Nanobody variants against a Hahella DUF3221 domain-containing protein

The target was a DUF3221 domain-containing protein from Hahella, or possibly one domain of it: MYRYRRMKIKSQLMLAMCSLLIGCSSNQTKEPTEVVFTFGETAITAPINENSAFASTKETDKEKVQLSGKIQKQDADYIVEVEFISETKESKARHSYNSTVLVKADEPLVIGHLEDDEFIINLKR

The starting nanobody, numbered sequentially along its chain, was: QLQLVESGGGLVQAGGSMRLSCAASRNIEGRAVGWHRQAPGKQRELVAKILLDVAVYADSVKGRFTISRDNTKNTVYLQMNSLKVEDTAVYYCAASEGHGGYHYWGQGTQVTVSS

Predicted starting complex, target first:
Amino acid sequence: MYRYRRMKIKSQLMLAMCSLLIGCSSNQTKEPTEVVFTFGETAITAPINENSAFASTKETDKEKVQLSGKIQKQDADYIVEVEFISETKESKARHSYNSTVLVKADEPLVIGHLEDDEFIINLKR
Amino acid sequence: QLQLVESGGGLVQAGGSMRLSCAASRNIEGRAVGWHRQAPGKQRELVAKILLDVAVYADSVKGRFTISRDNTKNTVYLQMNSLKVEDTAVYYCAASEGHGGYHYWGQGTQVTVSS
Repeated sequence: MYRYRRMKIKSQLMLAMCSLLIGCSSNQTKEPTEVVFTFGETAITAPINENSAFASTKETDKEKVQLSGKIQKQDADYIVEVEFISETKESKARHSYNSTVLVKADEPLVIGHLEDDEFIINLKR
Repeated sequence: QLQLVESGGGLVQAGGSMRLSCAASRNIEGRAVGWHRQAPGKQRELVAKILLDVAVYADSVKGRFTISRDNTKNTVYLQMNSLKVEDTAVYYCAASEGHGGYHYWGQGTQVTVSS
């Protein structure tokens, strides 16, 4: 009973404490983690992966939507290639939207319209 | 079916602040909600729109107005700062149902900015 207490506690505590005290980064500007896209009342969010790409599908009882694309940092802004596809289940209406736009993170931007509905993109940090 | 009631309007001096509220009779979490305004003799214009946490603004109010929502209260707010005489209008809250713009409208609240 008394032998394994001394080795377990001391070894783990020393290594963890030393590793955590080094390398403090205070970078307040972080890269975007998600793309939020809205079309009228429809909203879909896609996480941005390690390859700066995003893809997501959302299906409700009224519609199926797909969001995909990629981002590329350009100075303080981002070039976003986006594809949005929606299909209404009741009418089988299908809408496709493709664009390449310059976007600021955390600043929603209207990038197009279809009738009375806007296409809005936001890069969330 | 869905009812929207605006409140918080009134008389305010130029440079002042005012907060409008739009109380909904039902859950509006998945809906787009817009604040619109109409000055006498002018067309109604969108001032701000929010869907989830995505908000957009007319250029004339950007940086001065903030739209927000509290889904626990089924309420959408418009915080108006640095008010100008040209902000004088009736302000309407509107909510979507699916596509095709706004389907439900409140009765409006008067905002008057005096110089």

Every structure and binding outcome described here was predicted by computation, and none was measured.

The first mutant of the nanobody was Ser96→Asn/Gly100→Arg, both in CDR3. Ser96 had hydrogen-bonded to target Glu41, and the Gly100 backbone to target Asp117. The mutant was predicted to bind far more weakly than the starting design, which remained the incumbent. It could not be placed reliably on the target, and either larger side chain might have disturbed the loop's hydrogen bonds.

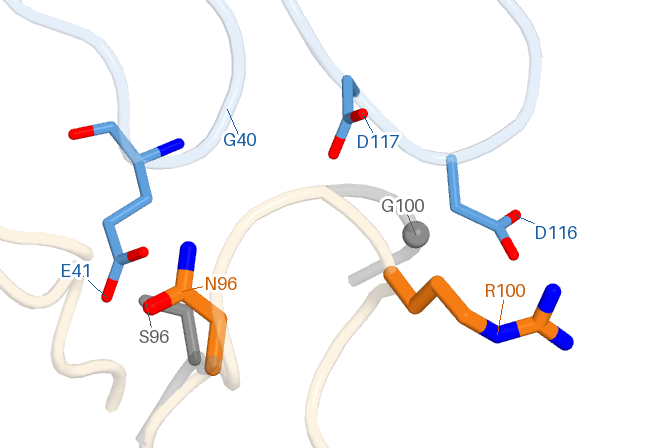
Ser96→Asn/Gly100→Arg overlaid on the earlier pose, with old side chains in gray, new ones in orange and target residues, including Glu41 and Asp117, in blue. Here and below, any dashes link polar atoms that lie close in one sampled model; some don't hold up in repeat predictions, and the text doesn't count them.

Val33→Met/Leu52→Glu changed a CDR1 residue with no consistent target contact and a CDR2 residue that grazed target Ala43. This mutant was expected to be a stronger binder and became the incumbent, carrying both mutations forward. Met33 still made no lasting contact and Glu52 only brushed Ala43, so the contacts did not explain the gain or show which mutation supplied it.

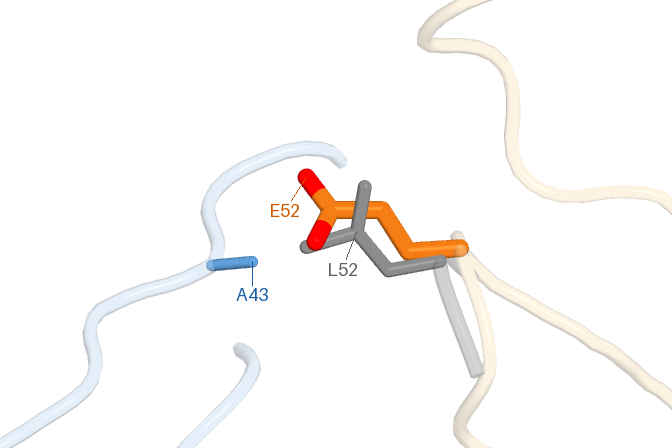
Leu52→Glu beside target Ala43.

Gly100→Tyr put an aromatic ring on the CDR3 residue whose backbone bonded to target Asp117. Predicted binding was much weaker, and the mutation was dropped. No dependable pose emerged. Glycine takes little room and allows backbone angles that other residues resist, and the loop probably needed one of these properties here.

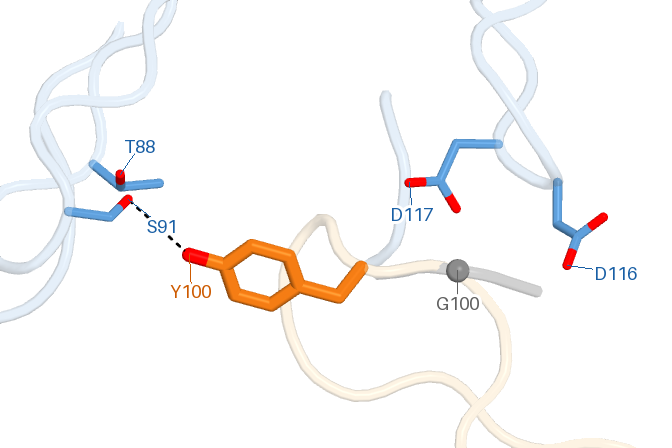
Gly100→Tyr with target Thr88, Ser91, Asp116 and Asp117.

Val56→Tyr/Gly98→Arg altered two loops. Val56 in CDR2 had rested against target Ile120, while the backbone of Gly98 in CDR3 had bonded to target Glu41. The pair was expected to make a far weaker binder than the incumbent, and its contacts were unresolved. Tyrosine may have overfilled a small hydrophobic contact, or arginine may have distorted CDR3.

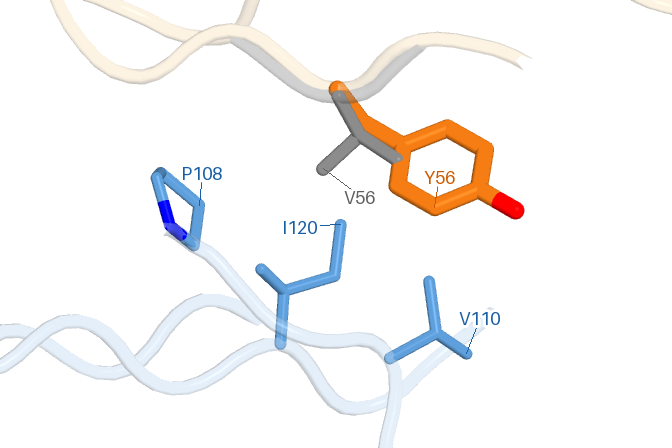
Val56→Tyr overlaid on the earlier pose, near target Pro108, Val110 and Ile120.

Lys49→Ile replaced the CDR2 lysine that formed a salt bridge with target Glu118. The mutant was predicted to bind far more weakly, so lysine stayed. Although no reliable complex was obtained, isoleucine is short and uncharged and cannot pair with a carboxylate, making loss of the salt bridge the likely cause.

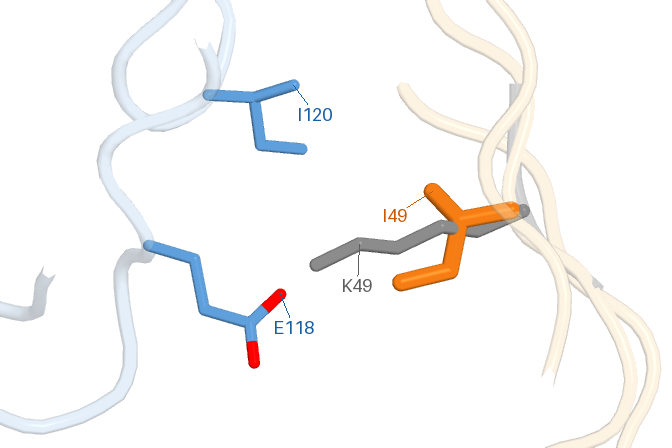
Lys49→Ile superimposed on the earlier pose, with target Glu118 and Ile120.

Gly100→Asn placed a modest polar side chain at the CDR3 backbone contact with target Asp117. The result was expected to be a much weaker binder and had no well-defined position on the target. Since asparagine and tyrosine had each been costly alone, the loop appeared to depend on glycine's lack of a side chain.

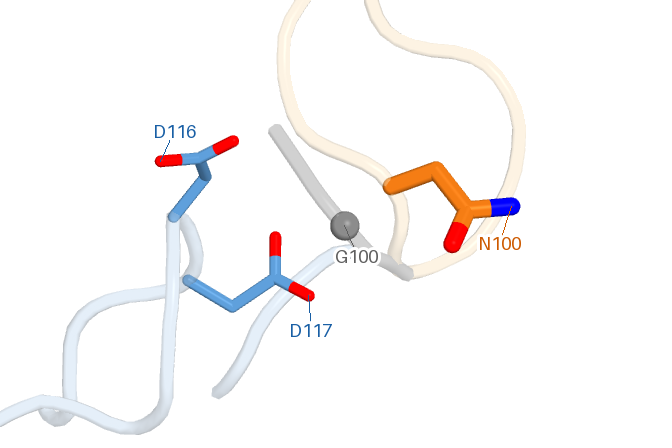
Gly100→Asn next to target Asp116 and Asp117.

In Ala55→Ser/Gly101→Tyr, the CDR2 alanine had lightly touched target Pro108, and the CDR3 glycine had made a backbone hydrogen bond to target Asp117. Modelled binding fell far below that of the incumbent, with no trustworthy pose. A bulky ring at position 101 could have pushed the backbone away from Asp117, although a contribution from the serine could not be excluded.

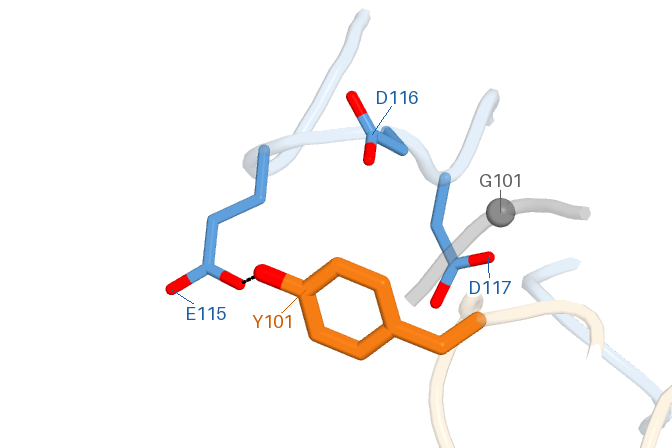
Gly101→Tyr with target Glu115, Asp116 and Asp117.

Leu51→Asn/Val56→Leu changed two hydrophobic CDR2 residues, the first lying against target Thr38 and Glu41 and the second against target Ile120. This mutant was predicted to bind much more weakly and was set aside. Its contacts could not be assigned. Asparagine may have been too polar to replace leucine's packing, or the longer side chain at position 56 may have fitted poorly.

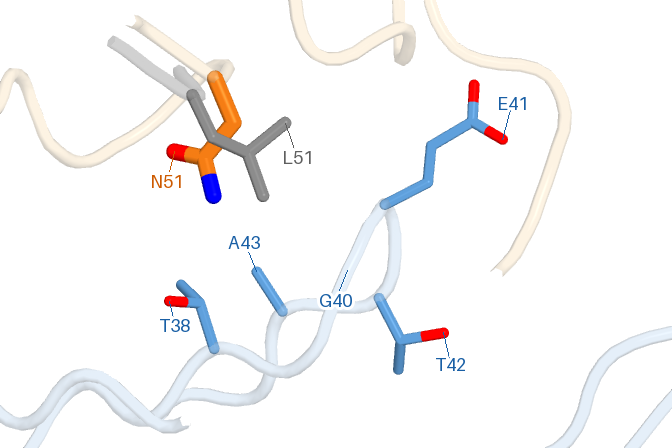
Leu51→Asn among target Thr38, Gly40, Glu41, Thr42 and Ala43.

Val54→Phe enlarged a CDR2 side chain that nestled against target Thr38 and Pro108. A far weaker binder was predicted, and valine was retained. The mutant found no convincing placement. Both residues are hydrophobic, so size or shape was the probable difficulty, with a rigid ring failing to fit where a compact, branched side chain had sat.

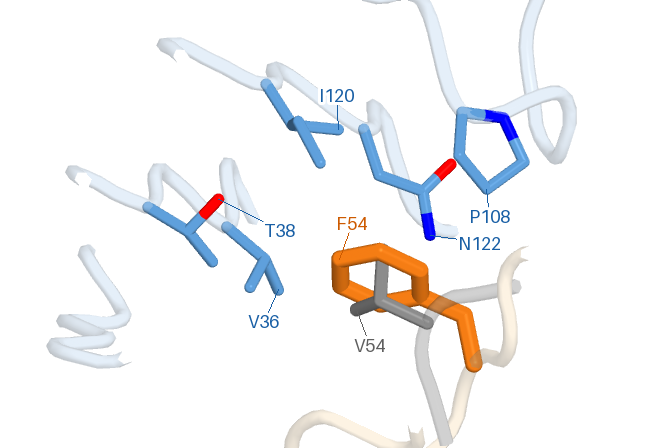
Val54→Phe with target Val36, Thr38, Pro108, Ile120 and Asn122.

Glu52→Tyr/Gly98→Arg combined a change at the marginal CDR2 contact with target Ala43 and one at the CDR3 backbone bond to target Glu41. The mutant was expected to bind far more weakly than the incumbent, and its pose was uncertain. Arg98 had now appeared in two unfavorable pairs, which cast suspicion on it without isolating its effect.

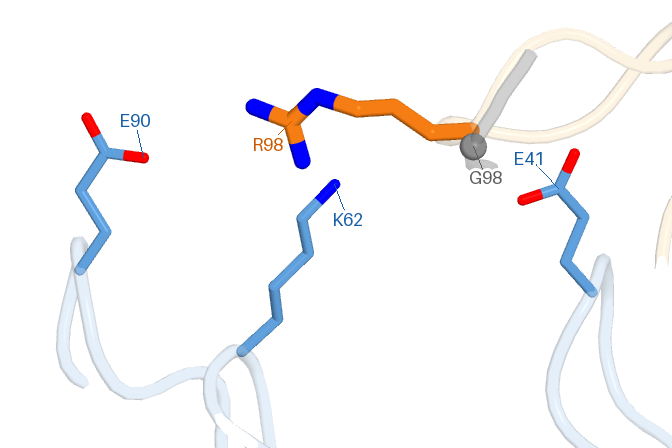
Gly98→Arg overlaid on the earlier pose, near target Glu41, Lys62 and Glu90.

His99→Arg replaced a CDR3 histidine that, in the incumbent, lay against target Phe39, Gly40 and Asp117 and hydrogen-bonded to Asp117. The mutant was predicted to bind far more tightly and became the new incumbent. Arg99 kept the packing against Phe39 and Asp117, hydrogen-bonded to target Thr42 and Ser86, and formed a salt bridge with target Glu63. Arginine is longer than histidine, more reliably charged and able to donate hydrogen bonds in several directions. These properties probably suited this acidic, hydroxyl-bearing site well enough to outweigh the lost Gly40 contact and Asp117 hydrogen bond.

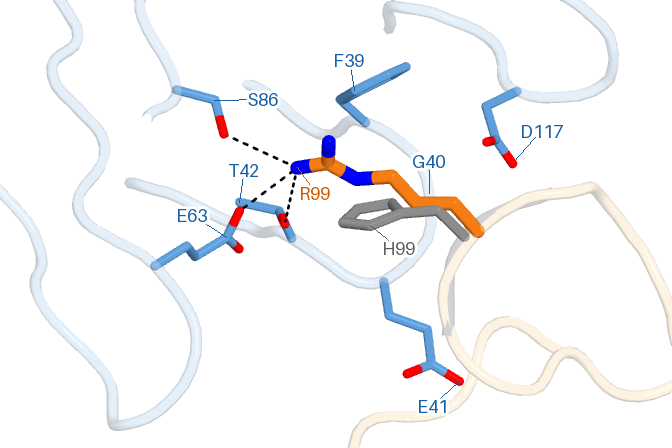
His99→Arg among target Phe39, Thr42, Glu63, Ser86 and Asp117.

Ser96→Asn/Glu97→Asp was made with Arg99 in place. In CDR3, Ser96 had both packed against and hydrogen-bonded to target Glu41, which Glu97 only skimmed. The mutant was expected to be a much weaker binder and was not kept. No reliable pose was available, but these chemically mild mutations both changed side-chain length, which may have upset the geometry around Glu41.

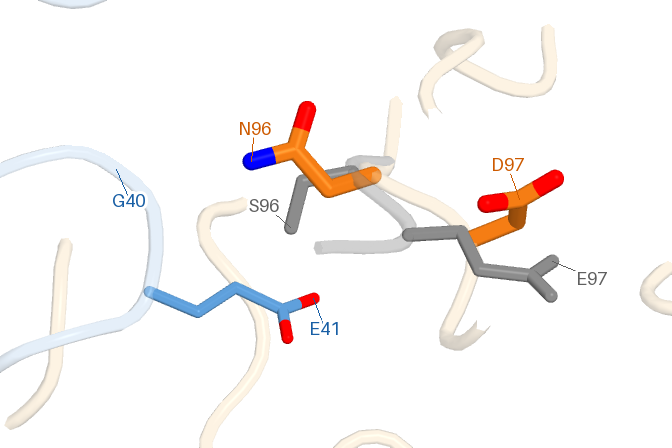
Ser96→Asn/Glu97→Asp superimposed on the earlier pose, beside target Gly40 and Glu41.

Arg99→Gly removed the CDR3 side chain that engaged target Phe39, Thr42, Glu63, Ser86 and Asp117. Binding was predicted to be far weaker, and arginine stayed. The complex was no longer well defined. Glycine could supply neither the salt bridge nor the side-chain hydrogen bonds, and a run of four glycines may also have left the loop too flexible.

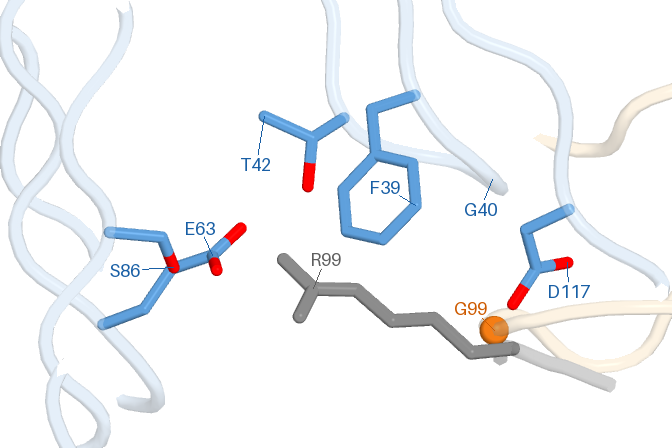
Arg99→Gly overlaid on the earlier pose, with target Phe39, Thr42, Glu63, Ser86 and Asp117.

Gly98→His/Gly100→Asn changed the glycines flanking Arg99, whose backbones bonded to target Glu41 and Asp117, respectively. The mutant was predicted to bind much more weakly than the incumbent and could not be positioned with confidence. Asn100 had already been damaging alone and might have accounted for the loss, leaving the effect of His98 unknown.

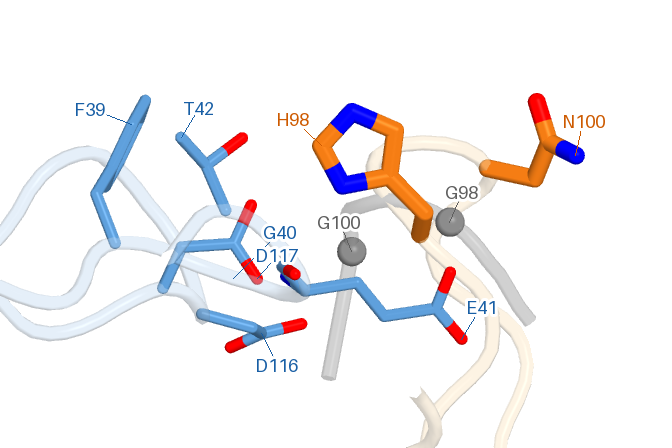
Gly98→His/Gly100→Asn placed on the earlier pose, near target Phe39, Glu41, Asp116 and Asp117.

Ala55→Val added bulk to a CDR2 residue in glancing contact with target Pro108. This mutant was expected to be a weaker binder, though by less than the earlier losses, and alanine was kept. Val55 still only grazed Pro108, while binder Lys49 gained packing against target Ile120. These contacts did not account for the decline.

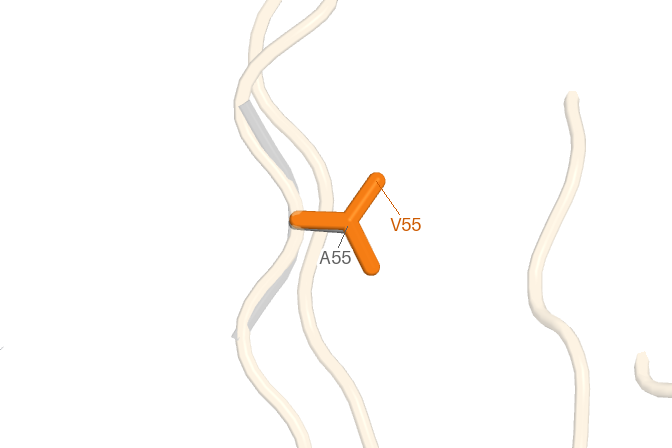
Ala55→Val, with no target residue near enough to be drawn.

Ala32→Pro/Gly98→Val altered a CDR1 alanine that brushed target Gly40 and Glu41, together with the CDR3 glycine bonded through its backbone to Glu41. The prediction was for far weaker binding than the incumbent's, without a credible pose. Proline and branched valine both restrict the backbone, so either could have reshaped its loop.

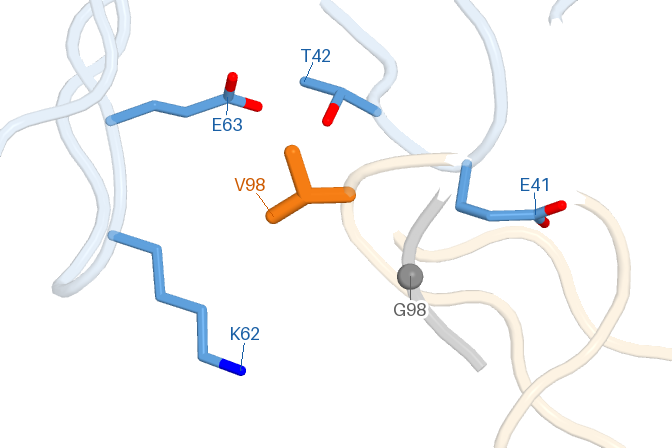
Gly98→Val with target Glu41, Thr42, Lys62 and Glu63.

Arg31→Leu/Glu97→Thr removed a charge from each of CDR1 and CDR3, at residues that only lightly touched target Glu41. The mutant was expected to be a much weaker binder and was discarded. Its placement was unresolved, and the slight original contacts did not explain so large a loss. One or both residues may have helped to hold the loops in shape.

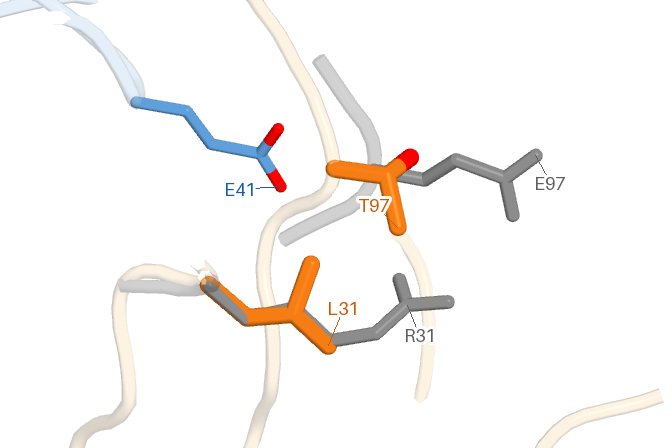
Arg31→Leu/Glu97→Thr overlaid on the earlier pose, beside target Glu41.

Arg31→Trp/Ser96→Asp replaced the CDR1 arginine at the fringe of target Glu41 and the CDR3 serine hydrogen-bonded to it. The mutant was predicted to bind far more weakly, leaving the incumbent unchanged. New contacts could not be established. Aspartate would have set a negative charge beside Glu41 in place of a hydrogen-bond donor, although the bulky tryptophan might also have contributed.

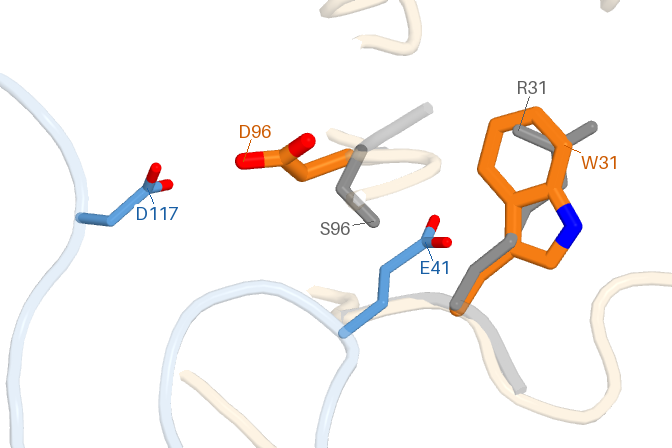
Arg31→Trp/Ser96→Asp superimposed on the earlier pose, with target Glu41 and Asp117.

The best design overall carried Val33→Met/Leu52→Glu/His99→Arg and was predicted to bind far more tightly than the starting nanobody, with an interface modelled at moderate confidence. Its sequence was: QLQLVESGGGLVQAGGSMRLSCAASRNIEGRAMGWHRQAPGKQRELVAKILEDVAVYADSVKGRFTISRDNTKNTVYLQMNSLKVEDTAVYYCAASEGRGGYHYWGQGTQVTVSS

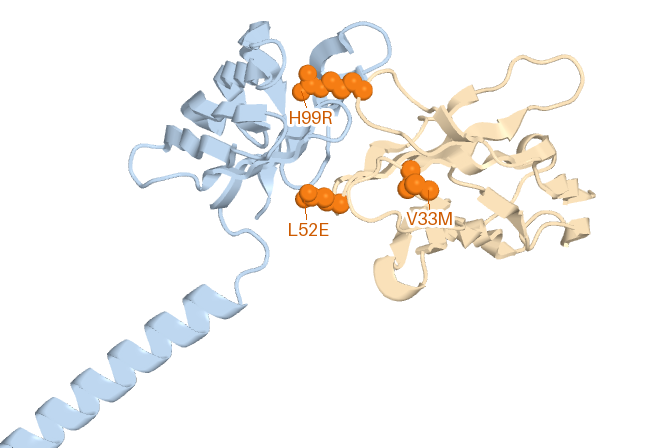
The whole final complex, with the target in pale blue, the binder in pale orange and the side chains that differ from the start as orange spheres.

Taken together, the predictions favored a binder that met this target's acidic residues with well-placed positive charges and hydrogen bonds. In CDR3, the clearest preference was for arginine at position 99, reaching target Glu63, Thr42 and Ser86. Small residues surrounded it, with Ser96 and the Gly98 backbone bonding to target Glu41, and the Gly100 and Gly101 backbones to target Asp117. Single mutations supported the need for Gly100, whereas positions 96, 98 and 101 were changed only in pairs.

In CDR2, the predictions favored Lys49 opposite target Glu118 and aliphatic side chains at Leu51, Val54 and Val56, which together covered target Val36, Thr38, Glu41, Pro108, Val110 and Ile120. Binder Asp53 formed a salt bridge with target Lys124 but was never varied. Met33 and Glu52 were favored as a pair, with Glu52 resting against target Ala43 in the final model. The changes to avoid, by these predictions, were adding side chains to the CDR3 glycines, removing the positive charge at position 49 or 99, and adding bulk at position 54 or 55.